# Fitting antibody loops to the surface of DivK

This site on DivK, a bacterial response regulator involved in polar differentiation, poses a mixed chemical problem. Prolines and aliphatic side chains lie among histidines, acidic residues and exposed backbone, so an antibody Fv must cover nonpolar surface without stranding polar groups away from water. Every structure and outcome here is a computed prediction, not an experimental measurement.

Target: MSDNYTPYALVADDDVIIRMDAVDILETAGFRVKEASNVEEALELLESDADRFQLLFTDVQMPPSELTGFDLAHKCSKNWPHISILIASGMMLPGENDLPDGAVFVRKPFSAKVVYDHLQVILPDGKKPEPLKTMAS

Starting Fv: VH: QVQLVQSGAEVKKPGASVKVSCKASGYTFTFYEINWVRQAPGQGLEWMGDINLDDGKTQYDKKFQGRVTMTRDTSISTAYMELSRLRSDDTAVYYCARGGNKLSTIRSSKVWGQGTTVTVSS VL: DIQMTQSPSFLSASVGDRVTITCRASQGISAKLAWYQQKPEKAPKRLIPAAFILQSGVPSRFSGSGSGTEFTLTISSLQPEDFATYYCQQDYSYPYTFGQGTKLEIK

Co-folded model of the target and the binder:
Amino acid sequence: MSDNYTPYALVADDDVIIRMDAVDILETAGFRVKEASNVEEALELLESDADRFQLLFTDVQMPPSELTGFDLAHKCSKNWPHISILIASGMMLPGENDLPDGAVFVRKPFSAKVVYDHLQVILPDGKKPEPLKTMAS
Amino acid sequence: QVQLVQSGAEVKKPGASVKVSCKASGYTFTFYEINWVRQAPGQGLEWMGDINLDDGKTQYDKKFQGRVTMTRDTSISTAYMELSRLRSDDTAVYYCARGGNKLSTIRSSKVWGQGTTVTVSS
Amino acid sequence: DIQMTQSPSFLSASVGDRVTITCRASQGISAKLAWYQQKPEKAPKRLIPAAFILQSGVPSRFSGSGSGTEFTLTISSLQPEDFATYYCQQDYSYPYTFGQGTKLEIK
């Protein structure tokens, strides 16, 4: 059998280095990863192909966009509820209404272990790529 | 403004039934389950059961099996819990709480109703 | 049914103290353990949806840890508004049982 479950994840972050780290973390977990450097790019990818995505991993502040990762997450949750959402939050923790229901956050800077531990909780087993399932937490 | 608004306090005699309503607003009603949780005076929280609001399937704690019925009316975004053959030890505050959704495996509740006090006395 | 046992049942502490509350499950529940805060005559407020994940809007002085059967809730520097009753709940398998509660009182 050559079929492995390799769902797509979308990483949205304007910082090239942080985005590369997030991509590496998610590829190691068994995702195929698409990148966006701002909210508008992320929305375009979702609107054209949302059915392929199972995870959105987004930063909050992505200048020069006036929209934030919170706006992206709320739109994603409303329009594509099958997509699990993880937010990378800087110094200020998200406020009570900043995240859509079901979304969780990790604090920046984040490690691979922290990301994997959160993914183990928020993704149903049927939506986890095999490398993620076999990881010790 | 996601919220759950419950029906008002009830006073019942032993042997009667009570039906508590829970009206949801600010979100897609059928995307989530509804949990029912009660708390007797001075006591801890007790999970009673939940209902899948899309298909109406229920899970009850065995303690309440045969006495509890959880239903919903999707046209008015309202869930119901009915408890029959009431006893004095059913005196409690009854909460509805928004449960799990298809996005996450988390079944615990962020959103709670205000609670409905049910008093069972002769 | 999975039994959830909290300790201590009562805890007396001063503002500024570091406080730890524990919750033990009668069988392994992975990270499927929530923590709630409840003030008198109010609905519970979820602090931690799953073991170590902090709910948005919850102060960073709250943290959770554990997996399997042993879990802790830690308040790193107790504030006046933190005096309440705390409950754990497992959502691993039906019925989704709660611990008996820990009442945190001002010393």
């Amino acid at each position: 059998m050559s079929d492995n479950y390799t769902p797509y994840a979308l990483v949205a972050d304007d910082d090239v280095i942080i985005r590369m780290d997030a991509v590496d973390i998610l590829e190691t977990a068994g995702f195929r990863v698409k990148e966006a450097s701002n909210v508008e790019e992320a929305l375009e990818l979702l609107e054209s192909d949302a059915d392929r995505f199972q995870l959105l991993f987004t930063d909050v502040q992505m200048p020069p966009s006036e929209l934030t990762g919170f706006d992206l997450a709320h739109k994603c949750s409303k329009n594509w509820p099958h997509i699990s959402i993880l937010i990378a939050s800087g110094m200020m923790l998200p406020g009570e209404n900043d995240l859509p229901d079901g979304a969780v956050f990790v604090r920046k800077p984040f490690s691979a272990k922290v990301v994997y531990d959160h993914l183990q909780v928020i993704l149903p087993d049927g939506k986890k790529p095999e490398p993620l399932k076999t990881m010790a937490s | 403004q996601v919220q759950l608004v419950q029906s008002g306090a009830e006073v019942k005699k032993p042997g009667a039934s009570v039906k508590v309503s829970c009206k949801a607003s600010g979100y897609t009603f059928t995307f989530y389950e509804i949990n029912w949780v009660r708390q007797a005076p001075g006591q801890g929280l007790e999970w009673m059961g939940d209902i899948n609001l899309d298909d109406g399937k229920t899970q009850y704690d065995k303690k309440f099996q045969g006495r509890v019925t959880m239903t919903r009316d999707t046209s008015i975004s309202t869930a119901y819990m009915e408890l029959s053959r009431l006893r004095s030890d059913d005196t409690a505050v009854y909460y509805c709480a928004r449960g799990g959704n298809k996005l996450s495996t988390i079944r615990s509740s962020k959103v709670w109703g205000q609670g409905t006090t049910v008093t069972v006395s002769s | 049914d999975i039994q959830m046992t909290q300790s201590p049942s009562f805890l007396s502490a001063s503002v500024g103290d570091r406080v730890t509350i524990t919750c033990r499950a009668s069988q392994g529940i992975s990270a499927k353990l929530a923590w709630y805060q409840q003030k008198p005559e109010k609905a519970p407020k979820r602090l931690i949806p799953a073991a170590f994940i902090l709910q948005s809007g919850v102060p960073s002085r709250f943290s959770g840890s554990g997996s399997g059967t042993e879990f802790t809730l830690t308040i790193s520097s107790l504030q006046p508004e933190d005096f309440a009753t705390y409950y754990c709940q497992q959502d691993y398998s039906y019925p989704y049982t709660f611990g008996q509660g820990t009442k945190l009182e001002i010393k």

Binder residues are marked HC (heavy chain) or LC (light chain), and unmarked residues belong to DivK. Numbering is sequential along each chain.

## Step 1

HC Leu103Phe + Lys110Ile changes CDR-H3, where the leucine rests against Pro81 and His82 and the lysine hydrogen-bonds to the Glu96 backbone. When the pair is introduced, the predicted complex is much tighter, and this variant becomes the current lead. The phenylalanine keeps both partners, the isoleucine grazes Asp101, and LC Phe52 gains contact with Val121. A broad ring may suit the proline and histidine, but the two mutations cannot be credited separately.

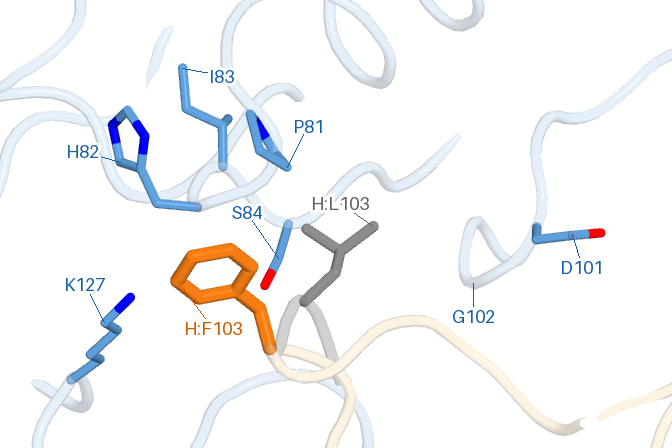
HC Leu103Phe, with the old side chain gray, the new one orange, and target residues including Pro81 and His82 blue. Only one of the repeated predictions is pictured each time, with dashes for its possible hydrogen bonds; only those that persist from model to model count as bonds in the text.

## Step 2

In HC Asn101Ser + Thr105Leu, the original asparagine brushes Pro81, while the threonine hydrogen-bonds to the Val121 backbone and meets Leu123 and Pro124. It would seem that the pair leaves predicted affinity far lower. The serine has no lasting contact, and the leucine spans Val121 through Pro124 without that hydrogen bond. Either mutation could be responsible.

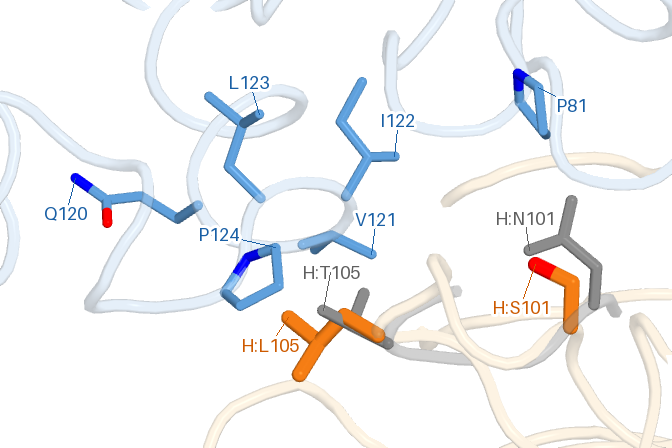
HC Asn101Ser + Thr105Leu, with Pro81 and Val121 through Pro124.

## Step 3

HC Ser104Leu replaces a CDR-H3 serine that has no consistent partner. Against the current lead, it likely loses on predicted binding. The leucine reaches Gly102, but in this version of the loop, accommodating it may cost more than the contact returns.

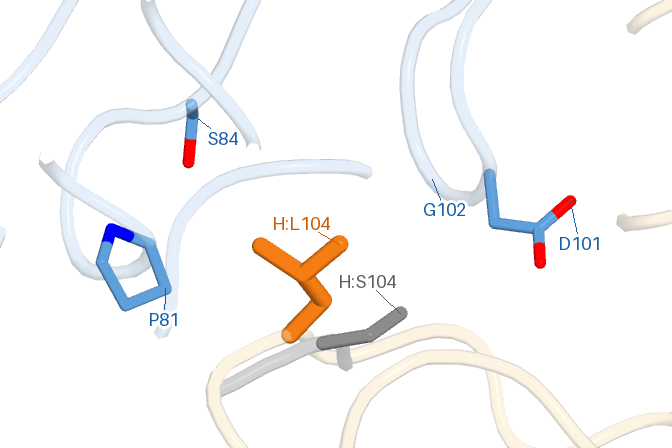
HC Ser104Leu near Ser84, Asp101 and Gly102.

## Step 4

HC Phe103Arg swaps the ring lying on Pro81 and His82 for a cation. This variant is predicted to bind much worse. Arginine keeps His82, loses Pro81 and approaches Lys127, which suggests charge repulsion on top of poorer packing.

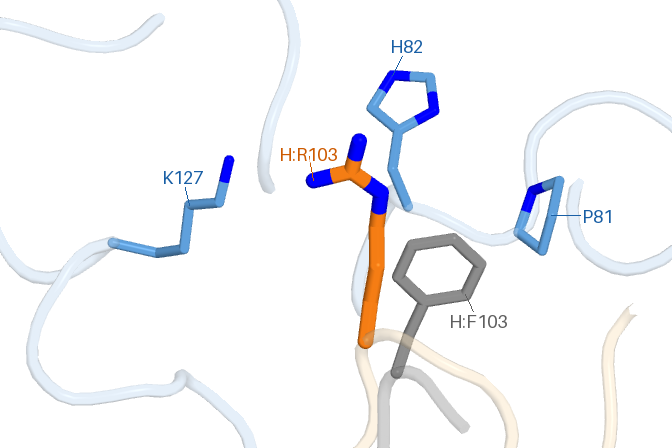
HC Phe103Arg with Pro81, His82 and Lys127.

## Step 5

HC Phe103Asn replaces the same ring over Pro81 and His82 with a small amide. In modelled binding, the advantage goes to the current lead. Asparagine still touches both residues, so the difference plausibly lies in how much nonpolar surface it offers them.

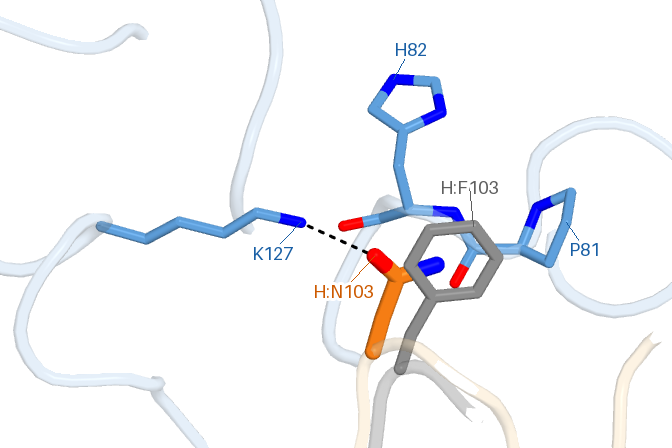
HC Phe103Asn with Pro81, His82 and Lys127.

## Step 6

HC Ser104Leu + Thr105Pro alters the unengaged serine and the threonine that contacts the Val121 backbone, Leu123 and Pro124. With both introduced, the modelled complex is tighter, and both are carried forward.

The leucine now lies against Ser84 and Pro124, the proline covers Ile122 through Pro124, and HC Ile110 settles onto Asp101. Since the leucine alone is unfavorable, the proline makes the difference in this pairing, perhaps by restraining the backbone and redirecting its neighbor.

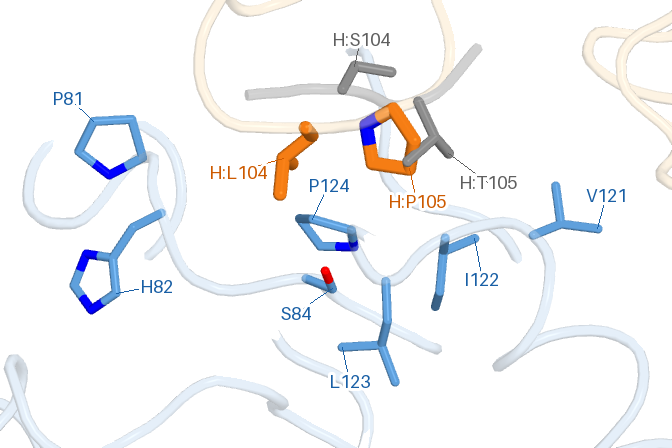
HC Ser104Leu + Thr105Pro near Ser84 and Ile122 through Pro124.

## Step 7

HC Phe103Thr puts a short, branched residue where the ring covers Pro81 and His82. This appears to leave computed affinity far lower. Threonine hydrogen-bonds to the Pro81 backbone, but HC Asn101 loses its own bond there, so the aromatic packing seems to be surrendered for little polar gain.

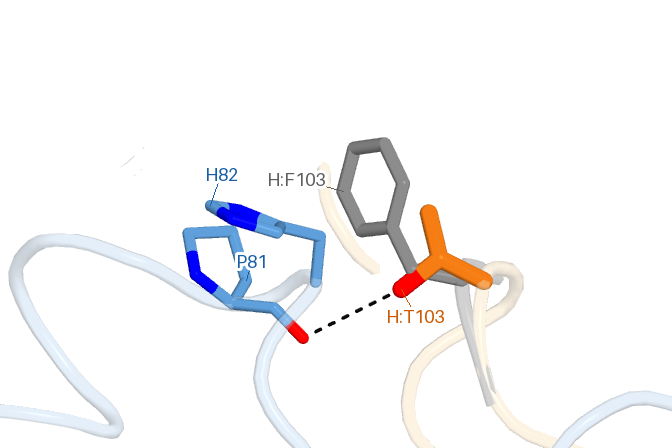
HC Phe103Thr beside Pro81 and His82.

## Step 8

LC Phe52Lys changes a CDR-L2 ring that lies across the helical residues Asp117, His118 and Val121. Against the current lead, it is predicted to lose heavily on binding. The complex cannot be placed reliably, so its contacts are unknown. Loss of aromatic cover on the helix is one possible cause.

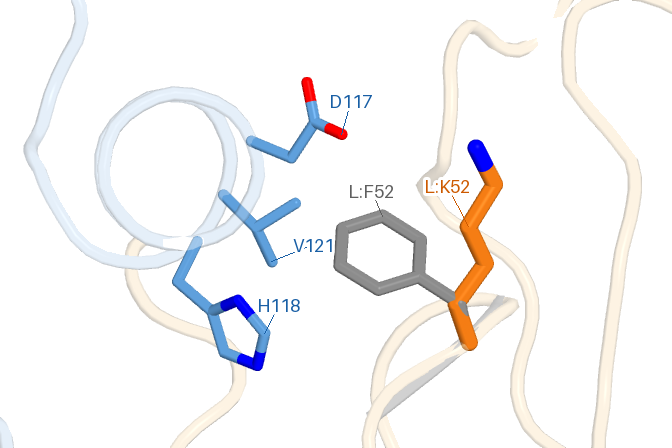
LC Phe52Lys overlaid on the current lead's pose, with Asp117, His118 and Val121.

## Step 9

HC Pro105Lys + LC Ser56Leu replaces the proline on Ile122 through Pro124 and a CDR-L2 serine on Pro94 and Leu99. Here the prediction is much poorer binding. No dependable binding geometry emerges, so contacts cannot explain the loss or assign it to either mutation.

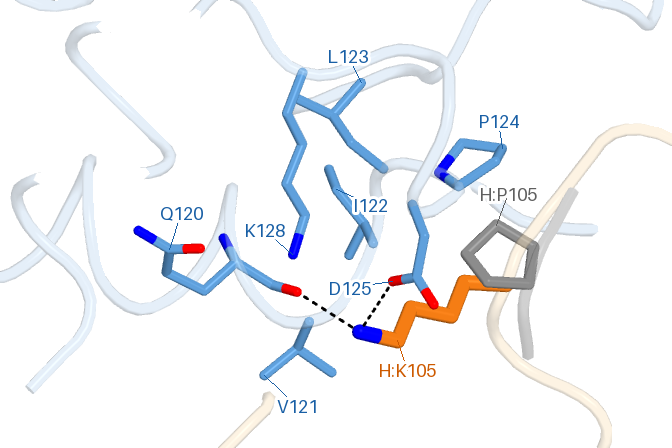
HC Pro105Lys with Ile122, Leu123 and Pro124.

## Step 10

HC Phe31Tyr + LC Phe52Leu changes a CDR-H1 ring touching Pro81 and the ring on Asp117, His118 and Val121. Between variant and current lead, predicted binding favors the lead. The tyrosine keeps Pro81 and adds a hydrogen bond to the Lys78 backbone, while the leucine only skims His118. Thinner helix packing is the likelier cause, though it is not tested alone.

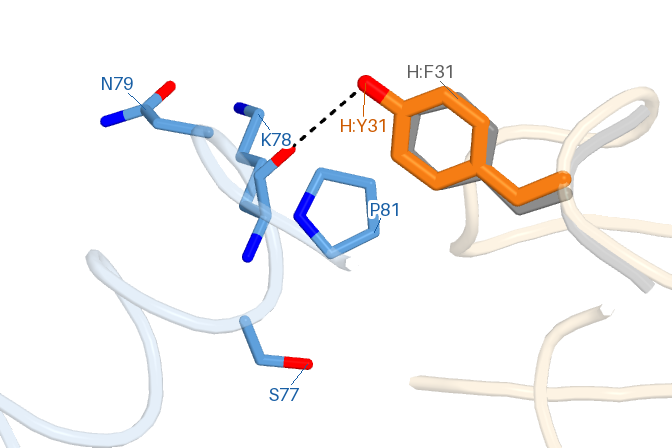
HC Phe31Tyr near Lys78 and Pro81.

## Step 11

HC Phe103Met + LC Ser56Met replaces the ring on Pro81 and His82 and the serine on Pro94 and Leu99. When the methionines are introduced, the predicted complex is weaker.

HC Met103 keeps both partners, and LC Met56 reaches Phe70, Leu93, Leu99 and Phe105. However, the backbone hydrogen bond between framework LC Gly57 and Pro94 disappears, as does HC Ile110's packing against Asp101. These losses may outweigh the added hydrophobic contact.

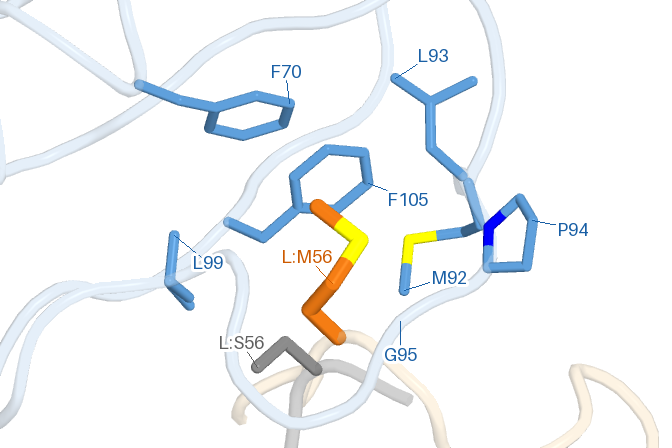
LC Ser56Met among Phe70, Leu93, Pro94, Leu99 and Phe105.

## Step 12

HC Leu104Lys puts a charge where leucine meets Ser84 and Pro124. It would seem to leave modelled affinity lower. Lysine trades that packing for a hydrogen bond to the Pro81 backbone, probably too little compensation for partly desolvating an amine.

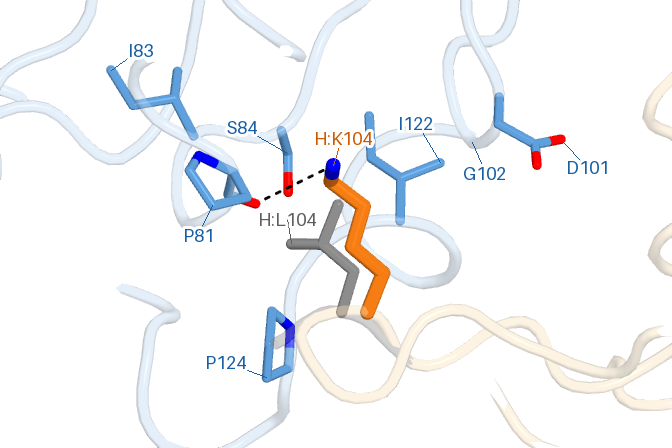
HC Leu104Lys with Pro81, Ser84 and Pro124.

## Step 13

HC Leu104Tyr + Ile110Val enlarges the residue on Ser84 and Pro124 and trims the one on Asp101. Against the current lead, the pair likely loses by a wide margin in computed binding. Tyrosine hydrogen-bonds to the Ile83 backbone and contacts Gly102, valine scarcely reaches Asp101, and HC Asn101 loses its bond to Pro81. Either mutation may disturb how the loop sits.

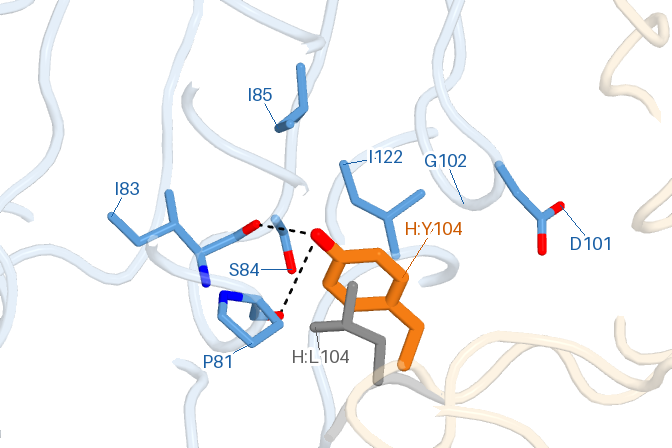
HC Leu104Tyr near Ile83, Ser84 and Gly102.

## Step 14

HC Phe31Met + Ile106Tyr changes the ring against Pro81 and the CDR-H3 isoleucine against Val121. This variant is expected to bind far worse. Its placement on DivK is too uncertain to offer a structural explanation.

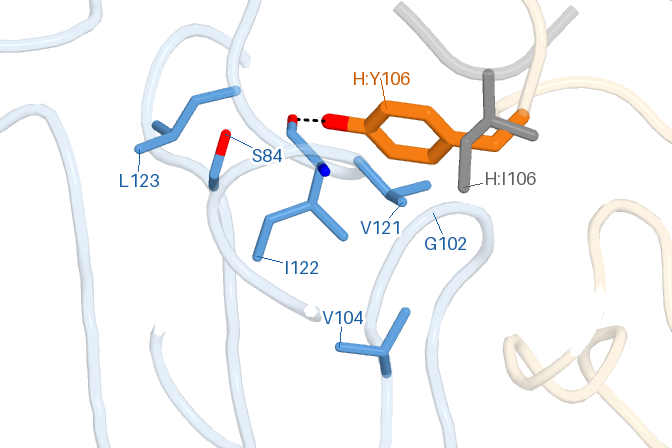
HC Ile106Tyr with Val104, Val121 and Ile122.

## Step 15

HC Ser109Phe adds a ring at a CDR-H3 position with no persistent target contact. In predicted binding, the advantage goes to the variant, which becomes the current lead. The phenylalanine also finds no stable partner on DivK, and HC Phe103 loses contact with His82, so the contacts do not explain the gain. An effect on loop conformation is conceivable.

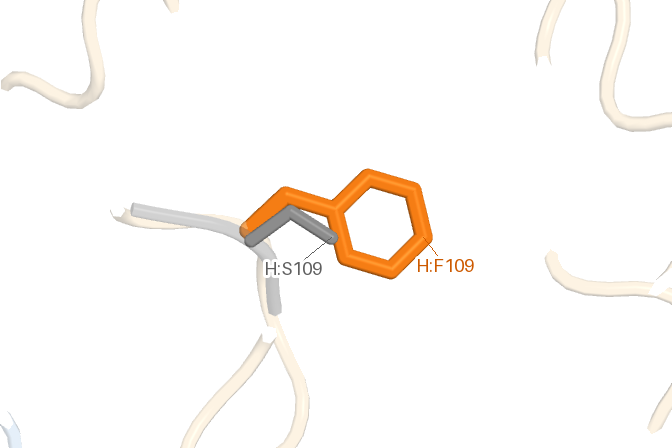
HC Ser109Phe, with no target residue near enough to draw.

## Step 16

HC Pro105Ile + LC Ser56Phe replaces the proline on Ile122 through Pro124 and the serine now touching Pro94, Leu99 and Phe105. With the pair introduced, the predicted complex is much weaker.

Isoleucine keeps Ile122 and Pro124, phenylalanine reaches Phe70, Ile87, Leu93, Leu99 and Phe105, and LC Ala31 meets Val121. Yet HC Leu104 leaves Pro124, HC Ile106 leaves Val121, and LC Gly57 loses its bond to Pro94, suggesting a shifted fit across both chains.

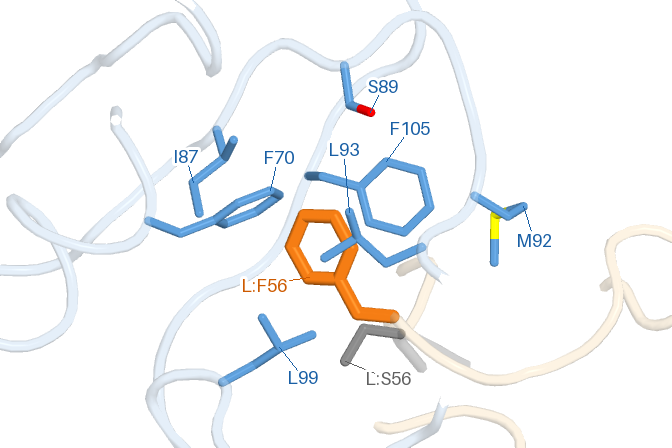
LC Ser56Phe among Phe70, Ile87, Leu93, Leu99 and Phe105.

## What DivK asks of a binder

The best of the series carries HC Leu103Phe + Ser104Leu + Thr105Pro + Ser109Phe + Lys110Ile. Its interface is confidently modelled, and its predicted binding is far better than the start's.

Final Fv: VH: QVQLVQSGAEVKKPGASVKVSCKASGYTFTFYEINWVRQAPGQGLEWMGDINLDDGKTQYDKKFQGRVTMTRDTSISTAYMELSRLRSDDTAVYYCARGGNKFLPIRSFIVWGQGTTVTVSS VL: DIQMTQSPSFLSASVGDRVTITCRASQGISAKLAWYQQKPEKAPKRLIPAAFILQSGVPSRFSGSGSGTEFTLTISSLQPEDFATYYCQQDYSYPYTFGQGTKLEIK

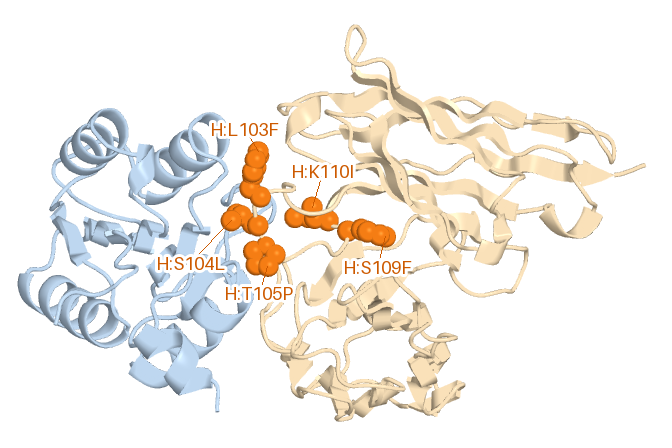
The final complex, with DivK pale blue, the Fv pale orange, and side chains differing from the start as orange spheres.

The predictions favor a largely nonpolar CDR-H3 face: an aromatic HC Phe103 on Pro81, HC Leu104 together with HC Pro105 around Pro124, HC Ile106 on Val121 and HC Ile110 against Asp101. HC Phe109 appears to help indirectly. Elsewhere they favor keeping LC Phe52 across the helix, supported by LC Ile53, with LC Leu54 on Phe105 and HC Phe31 on Pro81.

The favored design also retains polar anchors: HC Arg98's salt bridge to Asp101, and hydrogen bonds from HC Asn101 and LC Gly57 to the backbones of Pro81 and Pro94. A small LC Ser56 looks safest, although larger residues are only tried alongside other mutations. The predictions disfavor polar or charged replacements at HC Phe103, HC Leu104 and LC Phe52, and they give little reason to add bulk where it displaces these anchors.